# Side-chain swaps in a nanobody against a response regulator

The target is a response regulator from Alphaproteobacteria, or possibly one domain of it.

Target sequence: MRTIAVVDDSPSMLQGLGRLLSAHGFHVRTFASAEAFLEAYVECEADCLLLDIHLGGISGIDLQRQLIALGSELPVIMMTAIHNEVTRQEAFDAGCVAYLKKPFLSKLLIDAIGRIP

Starting nanobody, numbered sequentially rather than by an antibody scheme: EVQLVESGGGLVQAGGSLRLFCAASGFTVSDFSIAWLRQAPGKRREWVATINSEGTPYYADSVKDRFTISRDNAKNTVSLQMNSLKPEDTAIYFCARLRSFNSNDRDDRKTYWGQGTQVTVSS

Predicted structure:
């Protein structure tokens, strides 16, 4: 059973994604900040990180850069409510494996997770 | 069985040097990212350095230019050369095999930790 970590500073988004992913058979670990995830990263044993780009502290793109600097191979799916090509390009340059525009259909998220080997 | 064993810790005066070793068995060190982390009393564990499968080193800002991570594939070891040691470097140092996501093997997706080695830097 795969574990999905979710980082978003919105409690309602964490709750909603937690329910959605659990209903699809995933274990879910939720984090309200990038900093909270960094503290837990090595011990969390997540198989995938679902990561909001716009967080109250360190941004999701900055979190991904720090994970790469730690030597992480953890697959990252980024999500954002702000839709522009500059942000999309920065996300892929930072090494994410997928990029989702909020609001997104549940199927798009589940399919993106399914493409991770 | 995957195992990581740290050695080389000890007591050293500020400004001194130590070399830590992480001996790996049950896997090939060049197939994974290997990290050093440290934990001082009463503090959370903090990342120190990583060497990835391609041999590229990465360092925390607090140790950059003082510490060098390296890998010896023939001995299946990773080492951490620590120079210009400061009292704030005092900690238990752990090596860890980080998770690999390029394989379907379940054991490759686990983090493995050594037992740790104590480094004490006196002023």
């Amino acid at each position: 059973m795969r574990t999905i970590a979710v980082v978003d500073d919105s409690p309602s988004m964490l709750q909603g994604l937690g329910r959605l992913l659990s209903a699809h058979g995933f274990h879910v670990r939720t984090f309200a900040s990038a900093e909270a995830f960094l503290e837990a990263y090595v011990e969390c044993e997540a198989d995938c990180l679902l990561l909001d780009i716009h967080l109250g502290g360190i941004s999701g793109i900055d979190l991904q850069r720090q994970l790469i600097a730690l030597g992480s191979e953890l697959p990252v799916i980024m999500m954002t409510a702000i839709h522009n090509e500059v942000t999309r390009q920065e996300a892929f340059d930072a090494g994410c494996v997928a990029y989702l525009k909020k609001p997104f259909l549940s199927k798009l998220l589940i399919d993106a997770i399914g493409r991770i080997p | 069985e995957v195992q990581l064993v740290e050695s080389g810790g000890g007591l050293v005066q500020a400004g001194g040097s130590l070399r830590l070793f992480c001996a790996a068995s049950g896997f090939t060190v060049s197939d994974f990212s290997i990290a050093w982390l440290r934990q001082a009393p009463g503090k959370r564990r903090e990342w120190v350095a990583t060497i990835n499968s391609e041999g590229t080193p990465y360092y925390a800002d607090s140790v950059k230019d003082r510490f060098t991570i390296s890998r010896d594939n023939a001995k299946n070891t990773v080492s951490l050369q620590m120079n210009s040691l400061k009292p704030e470097d005092t900690a238990i140092y752990f090596c860890a095999r980080l998770r690999s996501f390029n394989s379907n093997d379940r054991d490759d997706r686990k983090t493995y930790w050594g037992q740790g080695t104590q480094v004490t830097v006196s002023s």

All structures and binding effects here are computed predictions, not measurements.

## S100R

Does S100R send predicted binding up, send it down, or leave it flat? Flat. The binder's S100, in CDR3, hydrogen-bonds to target E73. Arginine brings a complementary charge but only grazes that glutamate, and binder R109 loses its hydrogen bond to the backbone of target P117. The starting design remains the incumbent, the best design so far.

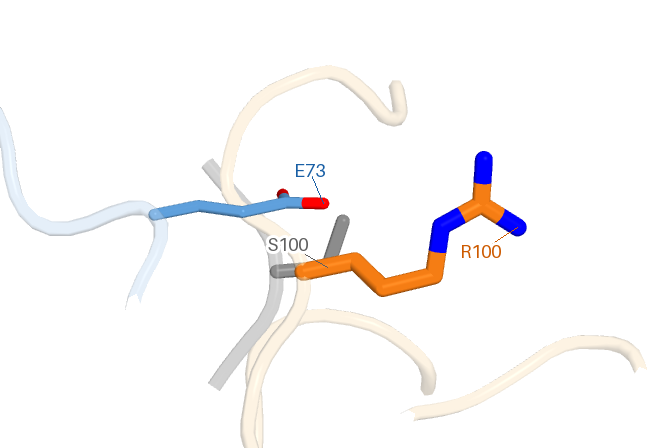
S100R beside target E73, with the old side chain in gray, the new one in orange and the target in blue. Dashes in these pictures mark polar contacts in a single prediction; only those that persist from model to model count as bonds in the text.

## D107E

Does the D107E variant retain less predicted affinity than the incumbent? No, about the same. Neither acid makes a lasting contact with the target from this CDR3 position, and the charge is unchanged. D107 stays.

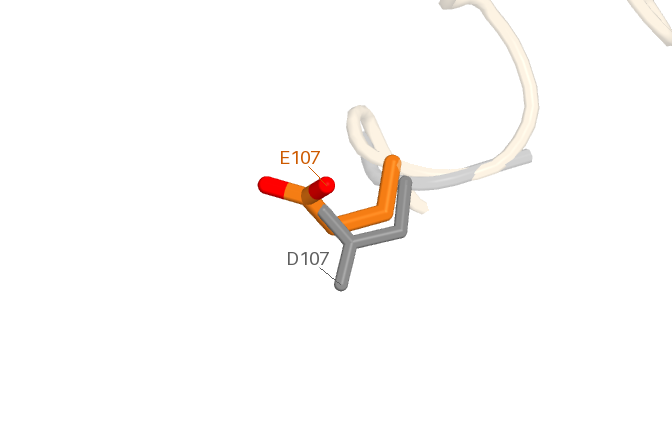
D107E, with no target residue close enough to draw.

## N102R

Is N102R predicted to hold the target more firmly than the incumbent does? Yes, more firmly. In CDR3, asparagine hydrogen-bonds to target E73, whereas arginine lies against it and forms a salt bridge. A long, positive side chain meeting an acidic loop residue probably explains the gain. N102R is carried forward.

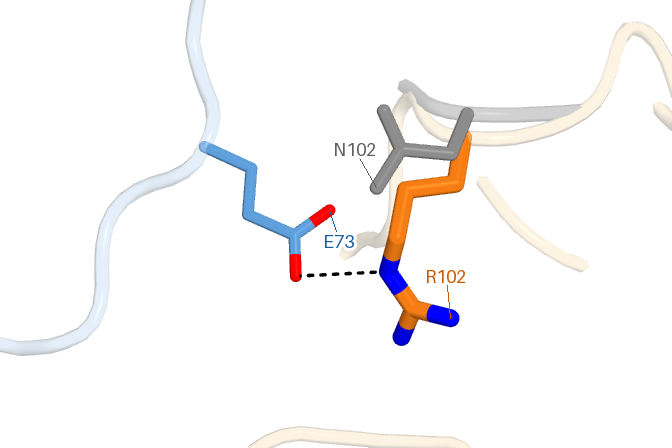
N102R beside target E73.

## F101Y

Up, down or flat: where does F101Y take predicted binding? Down. The binder's F101 nestles among target loop residues D47, E73, L74 and P75, and its backbone hydrogen-bonds to E73. With tyrosine, the complex cannot be placed reliably. The added hydroxyl may be hard to accommodate, but no dependable contacts confirm this. F101 stays.

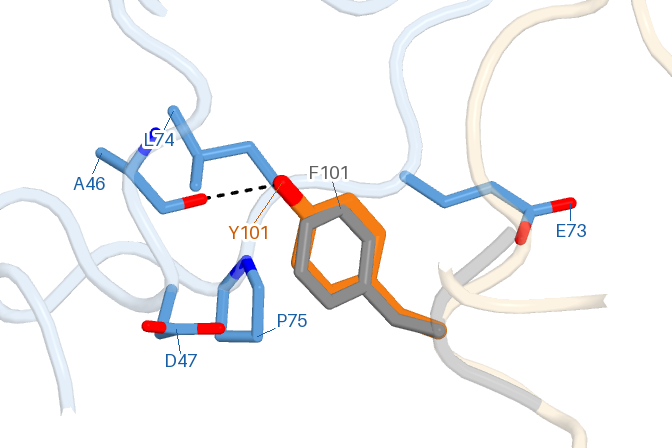
F101Y among target A46, D47, E73, L74 and P75.

## Y58I

Does the Y58I variant keep less modelled affinity than the incumbent? Yes, it keeps less. Both residues rest against A69 in a target helix, so the contacts do not explain the drop. A broad ring may cover this surface better than a branched chain. CDR2 keeps its tyrosine.

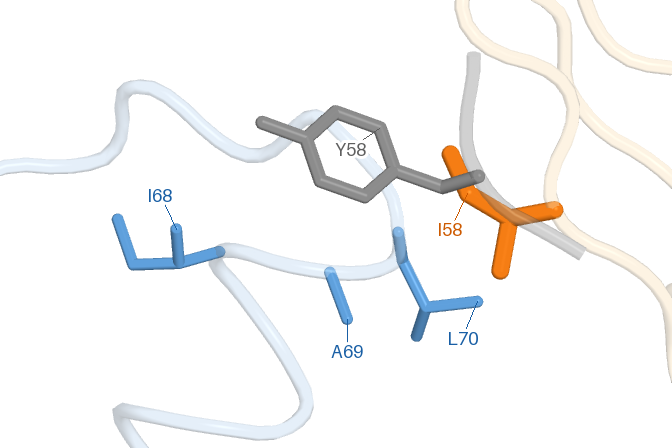
Y58I near target I68, A69 and L70.

## S100R on the N102R background

With N102R present, is S100R expected to bind the target more firmly than the incumbent does? Yes, far more firmly. The binder again trades serine's hydrogen bond to target E73 for a glancing contact, but now it shifts on the target.

Binder S33 takes over from T50 in hydrogen-bonding to the backbone of target L70, and binder R45 settles against target E43. Binder R44 loses its salt bridge to target E39 and nears the like-charged target R29, while binder R99 stops leaning on target E45.

Since this swap made little difference with N102, the two arginines appear to cooperate, perhaps by drawing CDR3 toward an acidic surface. S100R/N102R becomes the incumbent.

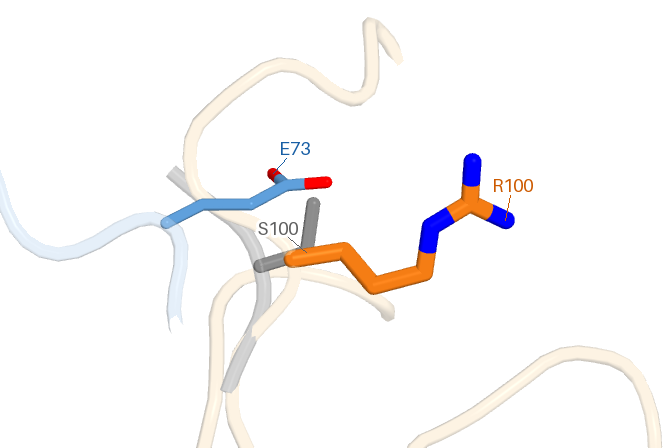
S100R next to target E73.

## E54R

Is predicted binding up, down or flat with E54R? Flat. Neither side chain engages the target consistently from this CDR2 position, which probably explains why even a charge reversal matters little. E54 stays.

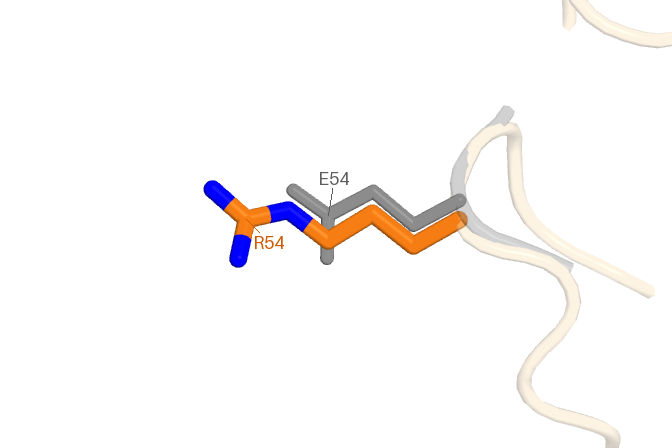
E54R, with no target residue within drawing range.

## R100N

Does the R100N variant retain less predicted affinity than the incumbent? Yes, far less. Both residues merely brush target E73, but contacts change elsewhere. Binder S33 and W47 lose hydrogen bonds to the backbones of target L70 and E39, respectively. Binder R99 returns to target E45, and binder R102 gains a salt bridge to target E73. Removing the charge seems to partly undo the earlier shift. R100 stays.

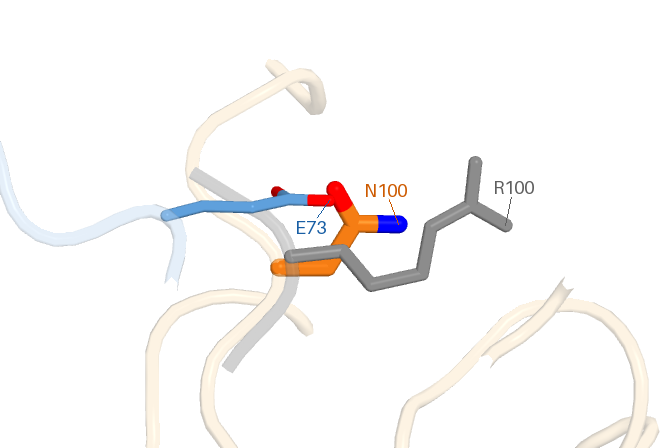
R100N beside target E73.

## P57T

Does P57T give a firmer predicted hold than the incumbent? No, a much weaker one. Neither residue has a persistent target contact, yet binder R45 loses its salt bridge to target E43, and binder W47 and T50 lose their contacts with target Y41. Proline restricts the backbone, so it may keep CDR2 in a shape that supports the interface. P57 stays.

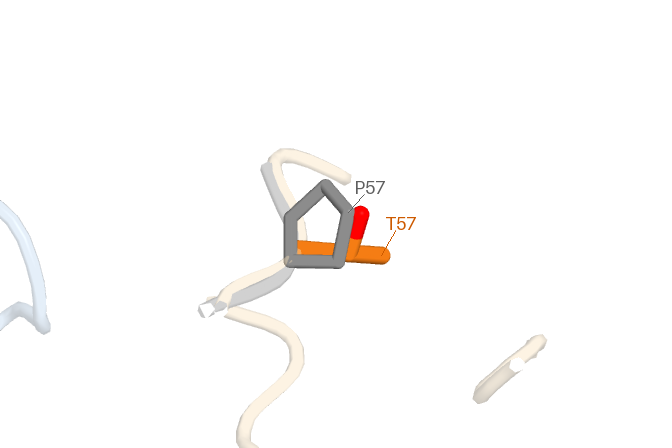
P57T, with no target residue near enough to show.

## S33Y

Which way does S33Y move computed binding: up, down or neither? Sharply down. The binder's small S33, in CDR1, hydrogen-bonds to the backbone of target L70. The tyrosine variant yields no trustworthy arrangement of the complex, so the cause is uncertain, though a large ring may not fit so near the target's main chain. S33 stays.

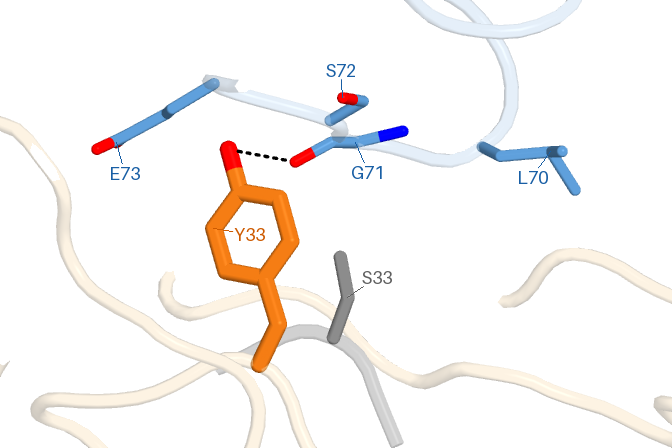
S33Y near target L70, G71, S72 and E73.

## L98T

Does the L98T variant have less predicted affinity than the incumbent? No, it has more. At the base of CDR3, leucine presses against Y41 and V42 of a target helix, while threonine meets only V42. The shorter side chain may let the helix sit more comfortably, although the contacts alone do not explain the gain. L98T/S100R/N102R becomes the incumbent.

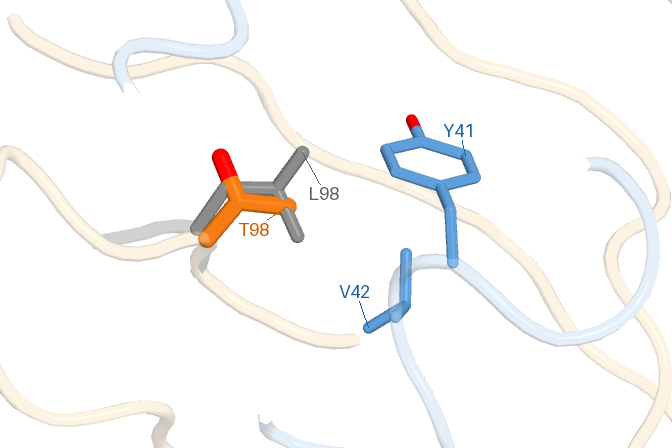
L98T beside target Y41 and V42.

## P57T on the L98T/S100R/N102R background

Is P57T predicted to grip the target more firmly than this incumbent does? No, far less firmly. Position 57 still makes no stable contact, and the losses again fall elsewhere: binder R44 parts from target R29, and binder W47 from target L38. A large penalty on both backgrounds supports a structural role for the proline, which stays.

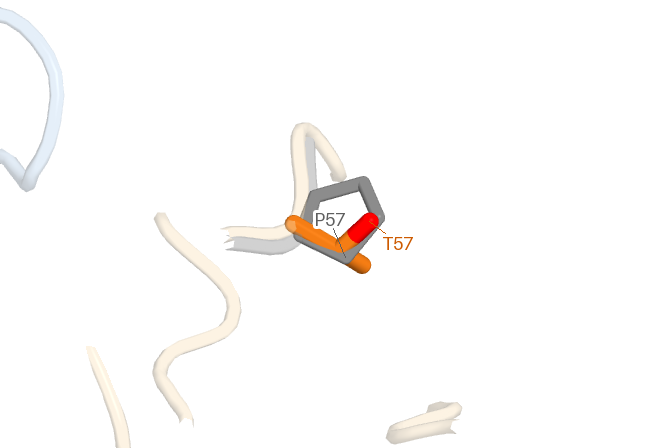
P57T, with no target residue close enough to appear.

## N104R

Does N104R leave expected binding up, down or flat? Flat. Neither residue holds on to the target from this part of CDR3. Extra positive charge evidently does not help everywhere in the loop, and its placement seems to matter. N104 stays.

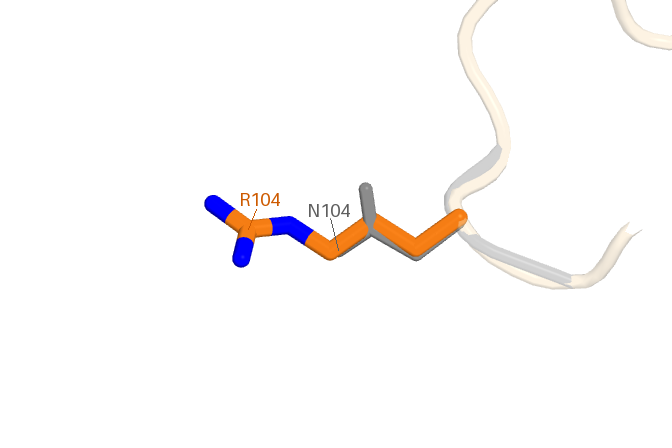
N104R, with no target residue near enough to draw.

## R100N on the L98T/S100R/N102R background

Does R100N leave less modelled affinity than this incumbent has? Yes, far less. Binder R100 now forms a salt bridge with target E73, while asparagine makes no regular contact. Binder R102 picks up the bridge, but binder F101 loses its backbone hydrogen bond to E73, and binder R45 its salt bridge to target E43. One arginine apparently cannot do the work of the pair. R100 stays.

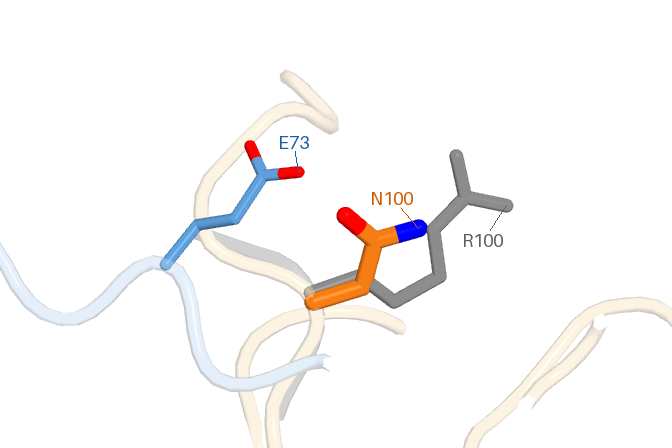
R100N shown with target E73.

## A35Y

Up, down or flat: how does predicted binding respond to A35Y? Far down. The binder's A35 only skims target Y41 and V42, and tyrosine makes fuller contact with both. However, binder R44 leaves target R29, and the salt bridge from binder R45 to target E43 breaks. The ring probably acts as a wedge, gaining local contact while displacing the framework. A35 stays.

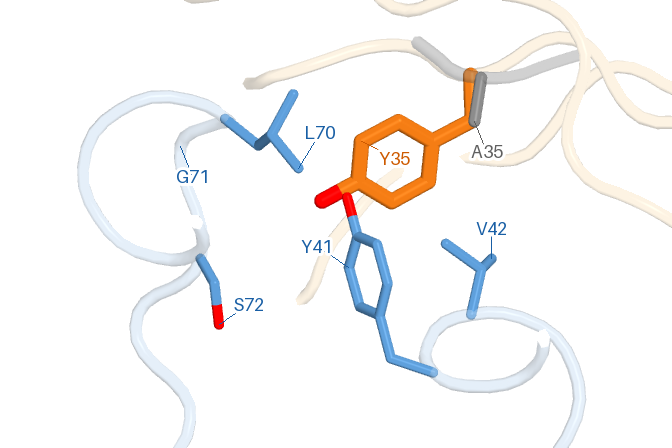
A35Y with target Y41, V42, L70, G71 and S72.

## T50S

Does the T50S variant retain less computed affinity than the incumbent? Yes, it retains less. In CDR2, T50 hydrogen-bonds to target Y41 and rests against target L70. Serine keeps the bond but loses the L70 contact, suggesting that threonine's methyl group supplies useful nonpolar packing. T50 stays.

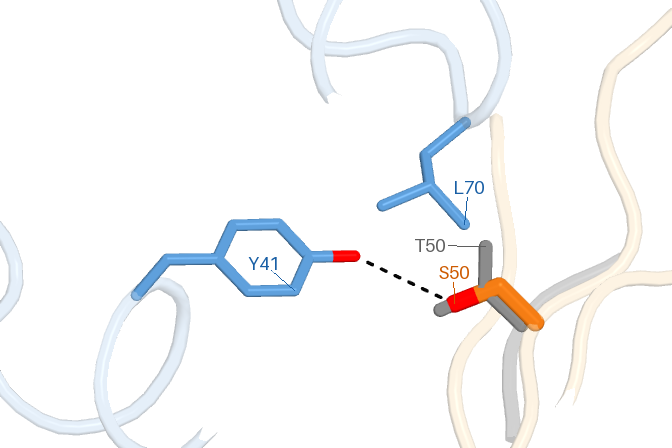
T50S beside target Y41 and L70.

## T50W

Is T50W expected to hold the target more firmly than the incumbent does? No, much less firmly. Tryptophan gives up the hydrogen bond to target Y41, spreads over target Y41, V42 and L70, and bonds to the L70 backbone. Binder T111 also reaches target E45, but binder R44 and R45 lose their contacts with target R29 and E43. As with A35Y, added bulk seems to unseat the framework. T50 stays.

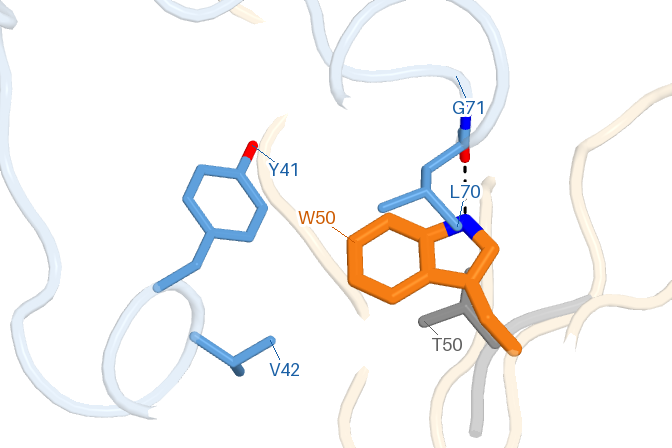
T50W among target Y41, V42, L70 and G71.

## R100K

Is modelled binding up, down or flat after R100K? Flat. Lysine makes only light contact with target E73, where arginine forms a salt bridge. Because lysine is tolerated and asparagine is not, positive charge probably matters more here than that particular bridge. The incumbent keeps R100.

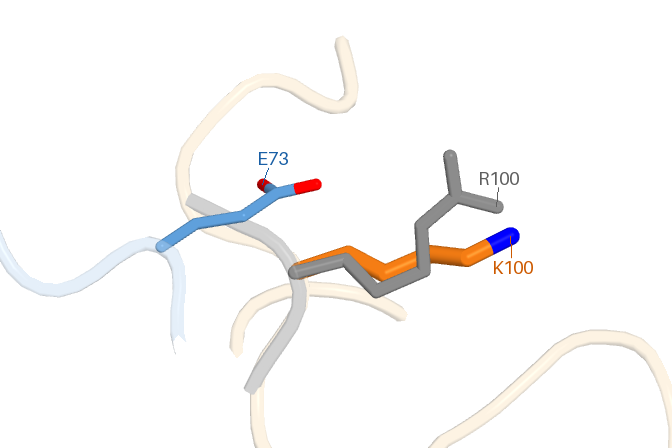
R100K beside target E73.

## F101H

Does the F101H variant keep less predicted affinity than the incumbent? Yes, far less. Histidine preserves the contacts with target E73, L74 and P75 and adds hydrogen bonds to the backbones of target A46 and L74. It no longer lies against target D47, however, and binder R44 and R45 disengage from target R29 and E43. Together with F101Y, this suggests that the site prefers a nonpolar ring. F101 stays.

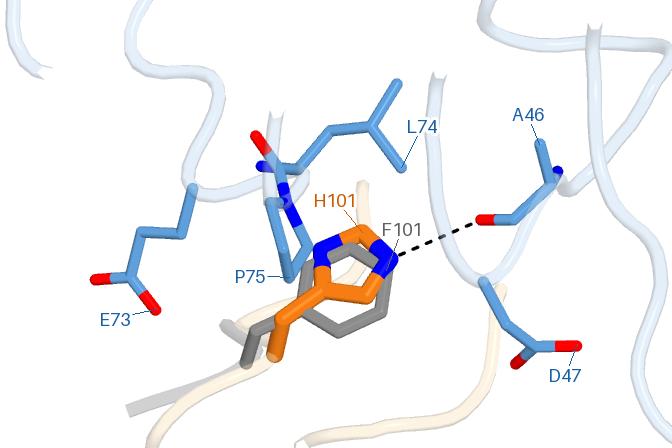
F101H among target A46, D47, E73, L74 and P75.

## L98T/S100R/N102R

The best design overall carries L98T/S100R/N102R. It is predicted to bind far better than the starting nanobody, and its interface is modelled with confidence.

Final sequence: EVQLVESGGGLVQAGGSLRLFCAASGFTVSDFSIAWLRQAPGKRREWVATINSEGTPYYADSVKDRFTISRDNAKNTVSLQMNSLKPEDTAIYFCARTRRFRSNDRDDRKTYWGQGTQVTVSS

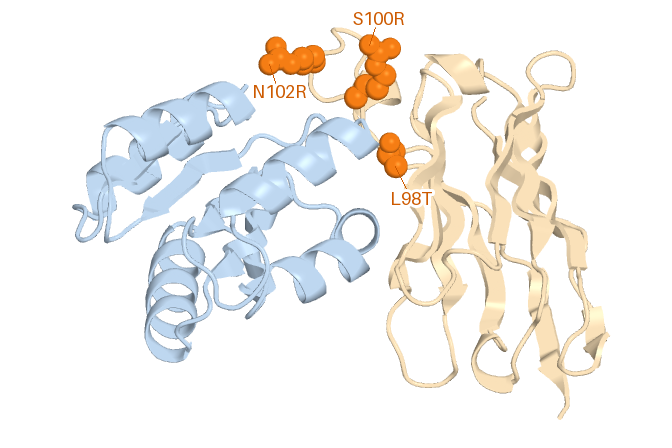
The whole final complex, with the target in pale blue, the binder in pale orange and the side chains changed by L98T/S100R/N102R as orange spheres.

## What this target wants from a binder

At the target's acidic loops, the predictions favor a nonpolar ring flanked by positive charges. Binder F101 sits among target D47, E73, L74 and P75, binder R99 pairs with D47, and binder positions 100 and 102 face E73. Arginine is favored at 102, and with it in place, either arginine or lysine serves at 100.

Against the target's helices, the predictions favor compact binder residues: serine at 33, alanine at 35, and threonine at 50 and 98. Around them, binder Y58 covers target A69 and L70 and is preferred to isoleucine. The framework also takes part, though it is untested by swaps: W47 lies along target L38, E39, Y41 and L70, W113 meets target V42 and E43, and R45 forms a salt bridge with E43.

The predictions disfavor bulky rings at binder positions 33, 35 and 50, trimming T50 to serine, a more polar ring at 101, losing the charge at 100, and replacing P57 with threonine, even though that proline has no lasting target contact. Adding positive charge away from the interface, at 54 or 104, brings no predicted gain.